Q: What is the target, and where does the binder sit?

A: The target is the dTTP/UTP pyrophosphatase of Pseudoalteromonas atlantica. A helical minibinder of 91 residues lies against a helical stretch and its neighboring loops. All structures and effects on binding here are computed, and none comes from an experiment.

Q: The target sequence is: MLILASQSPRRAELLSQIGVPFTTLSADIDETILPGETPEIYVQRLAKQKAQAGWQASVDIAENRLALGADTVVVIHEQVLGKPENFDDARRMLQRLSGQKHQVFTAVTITSGDQCESILVKTDVTFCDLTTSQIEEYWQTGEPRDKAGSYAIQGIGGKFVTHIKGSYSAVVGLPLYETNQLLSRMSLAHEC

The starting binder, our first reference, is: GYKNYYKIFRKLRRLVKKIKDPKLAREFRRLLKKMIKAFIAEQTVFDVFEEYPEYFSEELYEKYRRKYKRRFRRTRRELNRFIKKHGLKLR

Predicted starting complex, target first:
Amino acid sequence: MLILASQSPRRAELLSQIGVPFTTLSADIDETILPGETPEIYVQRLAKQKAQAGWQASVDIAENRLALGADTVVVIHEQVLGKPENFDDARRMLQRLSGQKHQVFTAVTITSGDQCESILVKTDVTFCDLTTSQIEEYWQTGEPRDKAGSYAIQGIGGKFVTHIKGSYSAVVGLPLYETNQLLSRMSLAHEC
Amino acid sequence: GYKNYYKIFRKLRRLVKKIKDPKLAREFRRLLKKMIKAFIAEQTVFDVFEEYPEYFSEELYEKYRRKYKRRFRRTRRELNRFIKKHGLKLR
């Protein structure tokens, strides 16, 4: 049995595209960045925490189970951009992303409780130049309010993206190829 | 290690199913979730500092280790007090 430890509708949709059955559970974890954590360490830690929390929460659903946790961060100049607190925060984030390349890191962890495997996918994303007016209009759509880096590549914010190098599905929230490979490896280990 | 606490958490989850009073069962589940969240947070801090020692000073490691260990101990004491207050059997 596969447990998706996420409330993200995008991750549920992406996981369903792989064609495996799963049950969704929320994972309540402390997402505070630790001092000295790099973005790579941070996103992998959160994915691991979510997978472990989901595995613990699902014991009554099935004894033989795998739990999948994932986390996605937007990184520019070695700094993580989270979800905006308000318009001013979103404006500052989008101004930093404007006309520049940034990275999106998505980490995925699958755990059987005893065994735990993780992957990290980094994708380069390049933005066009953004005017103040474009940023204000984008905020008014409501789309950036709950998105890391204040944008969604699969939504209205996709029109700002001039180029990507890496995995589109990872930028959305779950790298399909890498997740499928990880599921295959963990399924064999779990059955054995 | 992790395996010992996973066994303890499993036993506690089975105990909550035996609580007949729905209000007590709901509160027990809340306290158990709080304790598991704190345990995972503590273990993850330990894992990060062990896996990436070059990025963290030992002073910073000890500060965060003590903080999260104290947080976990507090949640464990809270659950234990609840168990004693309501005469619940752990085994």

What happens with Y6L/R13L?

A: In the binder's first helix, Tyr6 rests on target Trp55 and Gln56, while Arg13 hydrogen-bonds to Gln56 and touches Val59. The variant scores below the reference. It cannot be placed reliably, so lost hydrogen bonding is only a possible cause.

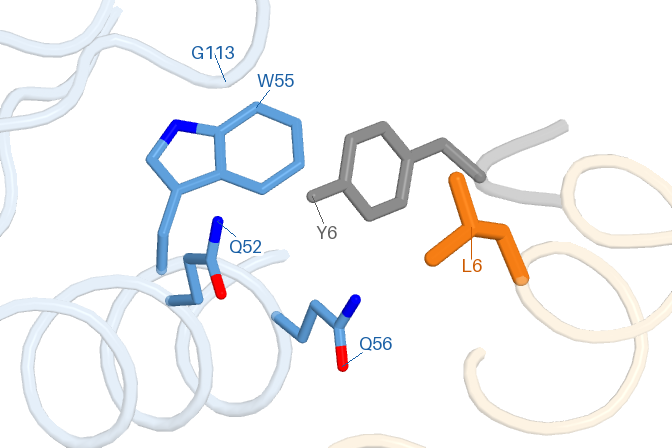
Y6L beside target Gln52, Trp55, Gln56 and Gly113, with the old side chain gray, the new one orange and target residues blue. These views use one predicted model apiece and draw its polar contacts as dashes; the discussion ignores those that don't recur across predictions.

Q: And I36K/L60M?

A: Binder Ile36, in the second helix, touches target Gln56, and Leu60, in the third, meets target Pro35. The calculation disfavors the pair. With no dependable pose, neither mutation can be singled out.

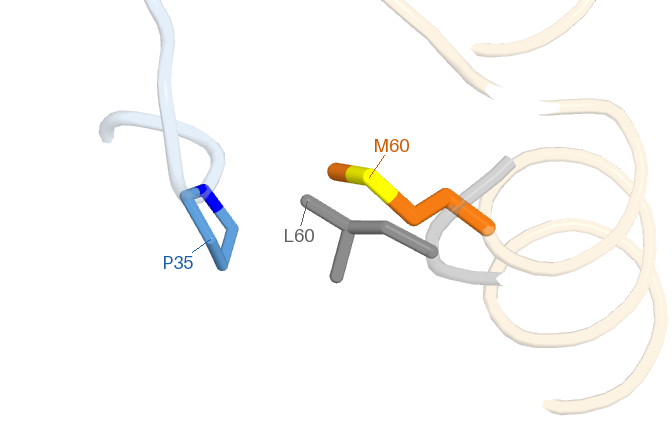
L60M next to target Pro35.

Q: What about R10A/Y64H?

A: Binder Arg10, in the first helix, grazes target Val59, while Tyr64, in the third, lies against target Leu34 and Pro35. The pair is predicted to be tolerated, but is not kept. Ala10 has no lasting contact, whereas His64 retains both partners and hydrogen-bonds to the Pro35 backbone, suggesting that another ring can serve here.

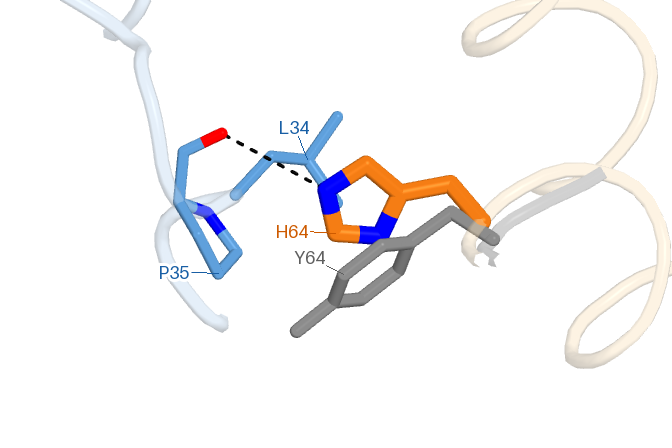
Y64H with target Leu34 and Pro35.

Q: How does K37W/V48Y fare?

A: In the binder's second helix, Lys37 forms a salt bridge with target Asp28 and touches Ile29, and Val48 meets target Arg45. This variant is predicted to be damaging. Its placement is uncertain, though two bulky rings may be hard to accommodate.

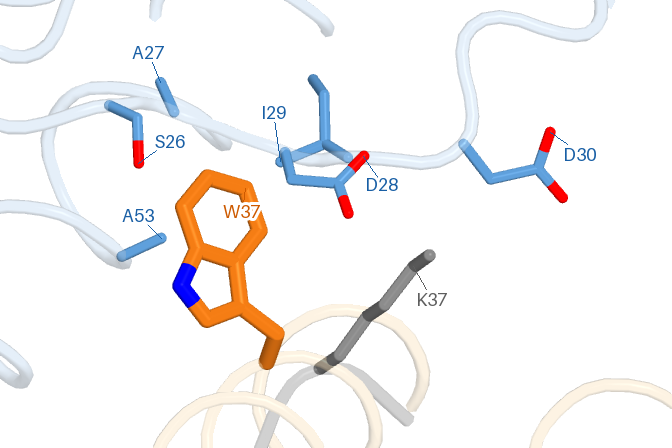
K37W among target Ser26, Ala27, Asp28, Ile29, Asp30 and Ala53.

Q: What does K17M do?

A: Lys17, in the binder's first helix, pairs with target Asp60. The variant scores about level with the reference and is not adopted. Methionine cannot form that salt bridge, so the bridge may be dispensable, but the pose is unreliable.

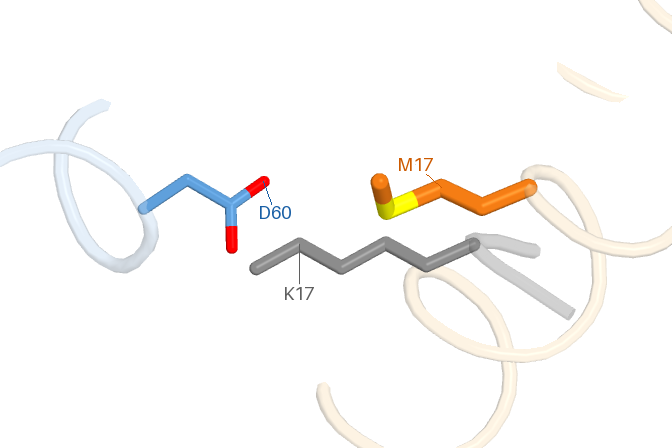
K17M beside target Asp60.

Q: And R13F/I40A?

A: Binder Arg13 contacts target Gln56 and Val59, while Ile40, in the second helix, sits against target Gln49, Gln52 and Ala53. The calculation finds little difference, and the reference stands. Phe13 lies on target Ala57, Val59 and Asp60, and Ala40 reaches only Ala53. Binder Lys37 loses its salt bridge as binder Asp47 gains one with target Lys48, so gains and losses may cancel.

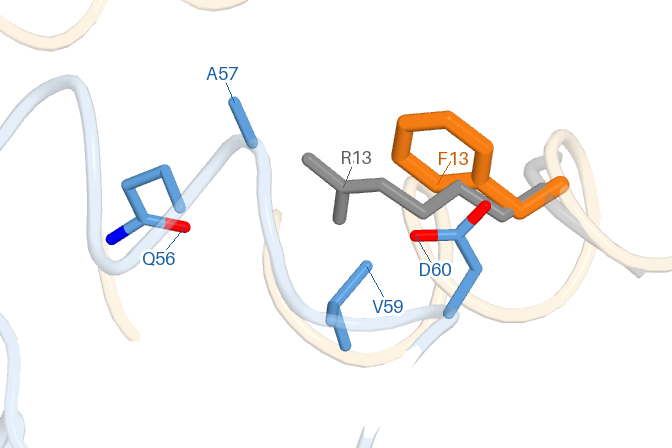
R13F near target Gln56, Ala57, Val59 and Asp60, with the old binder overlaid on the new pose.

Q: What comes of Y52V/F56N?

A: Both lie in a binder loop, Tyr52 touching target Ile41 and Phe56 touching Gly36 and Glu37. The variant is disfavored. No trustworthy pose emerges, but removing both rings plausibly costs packing surface.

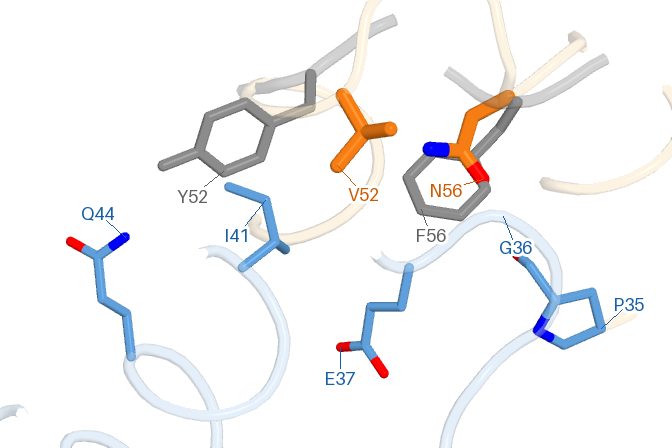
Y52V/F56N with target Pro35, Gly36, Glu37, Ile41 and Gln44.

Q: How about E51Y?

A: Glu51, in the binder's second helix, only brushes target Lys48. The mutation scores below the reference. Tyrosine's position is unresolved, so the contacts offer no explanation.

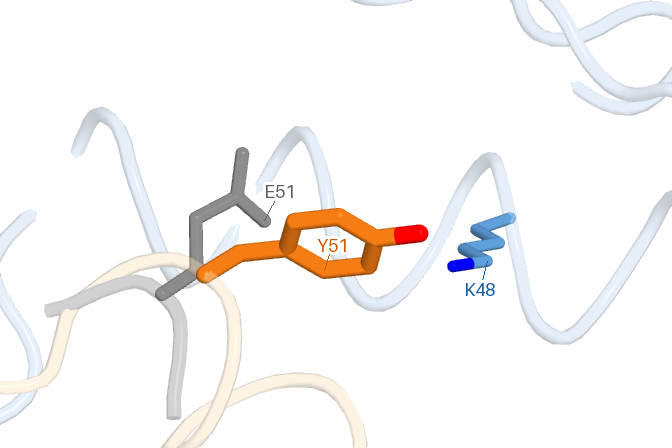
E51Y near target Lys48.

Q: And Y6E?

A: This replaces the binder tyrosine lying on target Trp55 and Gln56. The calculation strongly favors it, and it becomes the reference. Glu6 touches target Trp55 and Val59 and forms a salt bridge with Arg65. Binder Tyr2 now meets target Gln52 and makes a backbone hydrogen bond to Gln56, and binder Lys3 reaches Trp55, although binder Arg13 loses its bond to the Gln56 backbone. The charge pairing and closer fit of the binder's N-terminus probably both help.

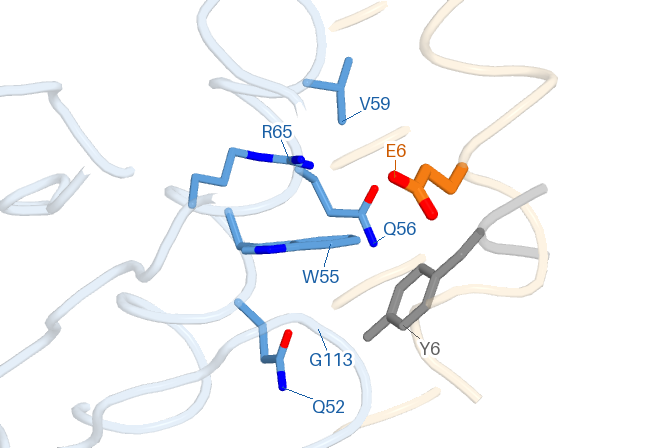
Y6E among target Gln52, Trp55, Gln56, Val59, Arg65 and Gly113.

Q: What happens with F56Y?

A: Binder Phe56 rests against the target loop at Gly36 and Glu37. The variant scores far below the new reference. Tyr56 merely skims target Pro35, Glu37 and Ile41, suggesting that the added hydroxyl keeps the ring from seating.

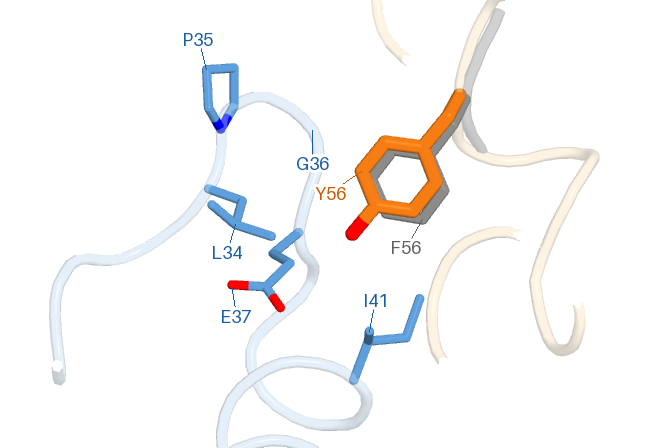
F56Y beside target Leu34, Pro35, Gly36, Glu37 and Ile41.

Q: What about I36L/D47F?

A: Binder Ile36 touches target Gln56, and Asp47, on the same helix, forms a salt bridge with target Lys48. The pair is predicted to be very damaging. Leu36 still meets Gln56, but Phe47 finds no steady partner, and binder Lys3 and Lys37 lose contacts. Removing the charge is a likely cause, though it is not isolated.

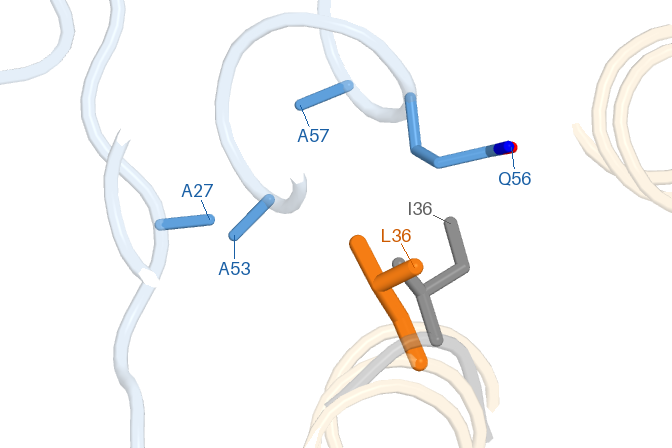
I36L with target Ala27, Ala53, Gln56 and Ala57.

Q: And F9L/D47Q?

A: Phe9, in the binder's first helix, leans on target Gln56, and Asp47 again pairs with target Lys48. This variant is strongly disfavored. Leu9 keeps its partner, while Gln47 touches Lys48 and hydrogen-bonds to target Gln52. Binder Tyr2 and Lys3 lose contacts. A neutral amide may be a poor substitute for the charge, though the smaller Leu9 could also matter.

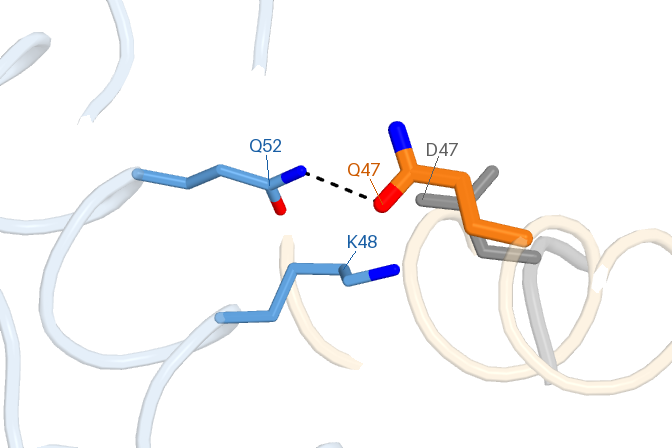
D47Q near target Lys48 and Gln52.

Q: How does K3R/L60T fare?

A: Lys3, in the binder's N-terminal loop, touches target Trp55 and Gly113 and pairs with Asp114, while binder Leu60 meets target Pro35. The variant scores above the reference and replaces it. Arg3 keeps Trp55 and the salt bridge and adds a hydrogen bond to the target Ser112 backbone; Thr60 stays on Pro35. Arginine's extra hydrogen-bond donors may explain the gain, but neither mutation appears alone.

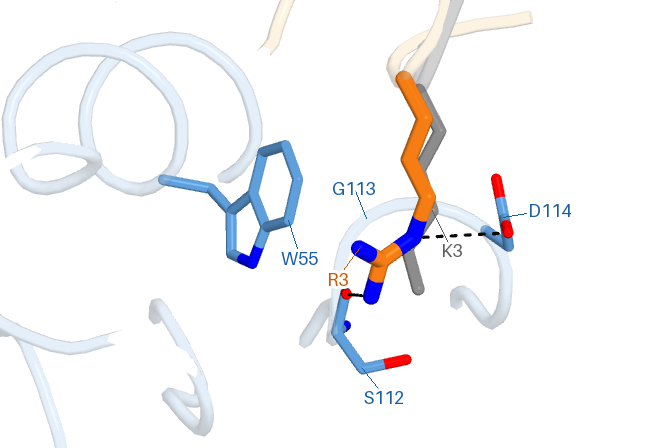
K3R among target Trp55, Ser112, Gly113 and Asp114.

Q: What does I40V/V48T do?

A: Binder Ile40 now touches target Gln49, Gln52 and Gln56, and binder Val48 meets target Ile41 and Arg45. The pair is favored by the calculation and carried forward. Val40 fits against Gln49, Gln52 and Ala53, and Thr48 retains Arg45. Binder Arg13 gains a salt bridge to target Asp60 and a hydrogen bond to the Ala57 backbone, while binder Phe39 reaches Gln56. A few other contacts lapse, so together the mutations may let the helices settle differently.

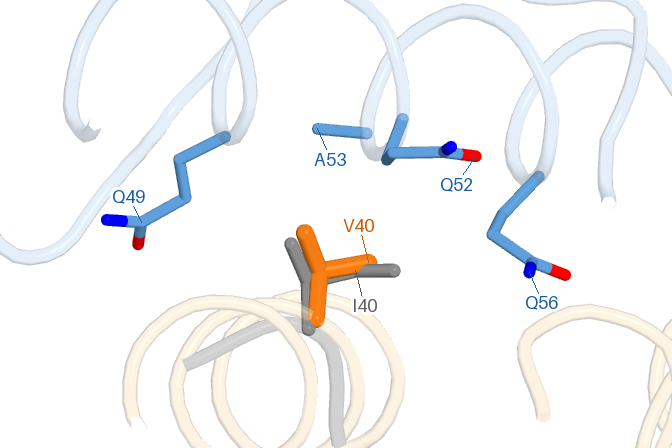
I40V with target Gln49, Gln52, Ala53 and Gln56.

Q: And Y68Q?

A: Tyr68, in the binder's third helix, lies against target Asp30 and hydrogen-bonds to it. The mutation is predicted to be damaging. Gln68 makes no persistent contact, perhaps because it lacks tyrosine's reach and rigidity.

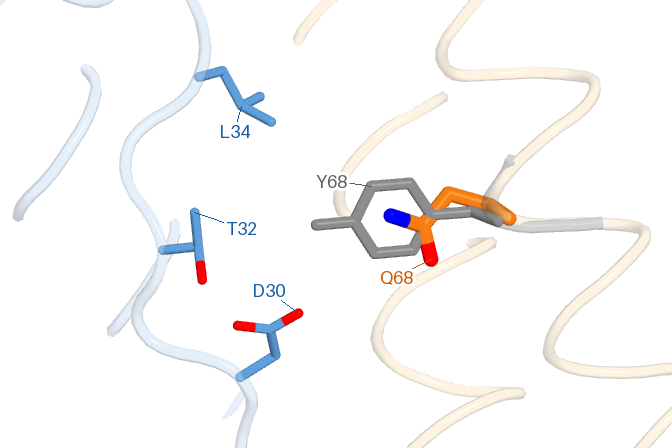
Y68Q near target Asp30, Thr32 and Leu34.

Q: Which design is best overall?

A: The one carrying K3R/Y6E/I40V/V48T/L60T, which scores far above the start and has a confidently predicted interface. Its sequence is: GYRNYEKIFRKLRRLVKKIKDPKLAREFRRLLKKMIKAFVAEQTVFDTFEEYPEYFSEETYEKYRRKYKRRFRRTRRELNRFIKKHGLKLR

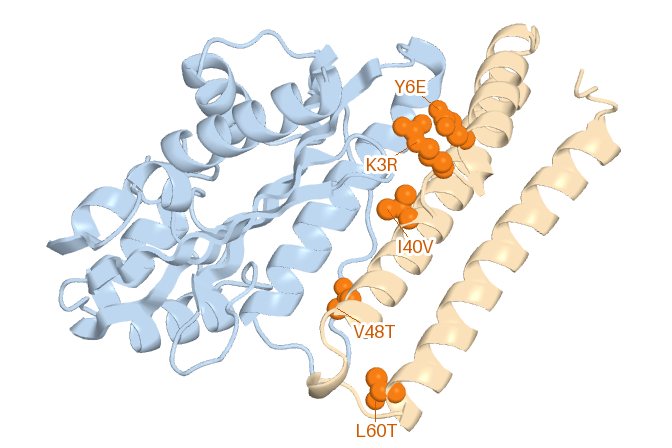
The final complex, with the target pale blue, the binder pale orange and side chains that differ from the start as orange spheres.

Q: What does this target want from a binder?

A: The predictions most clearly favor glutamate at binder position 6, beside target Trp55 and Val59, although its salt bridge to Arg65 is absent from the final model. They also favor arginine at 3, facing target Ser112 and Asp114, together with threonine at 60, and compact valine and threonine as a pair at 40 and 48 along the target helix.

They support keeping binder Phe56 against the target loop around Pro35, Tyr68 on target Asp30 and, less certainly, a negative charge at 47 opposite target Lys48. The single changes to avoid are tyrosine at 51 or 56 and glutamine at 68. Bulky rings at 37 and 48, leucines at 6 and 13, and lysine at 36 with methionine at 60 are also disfavored, on evidence from pairs only.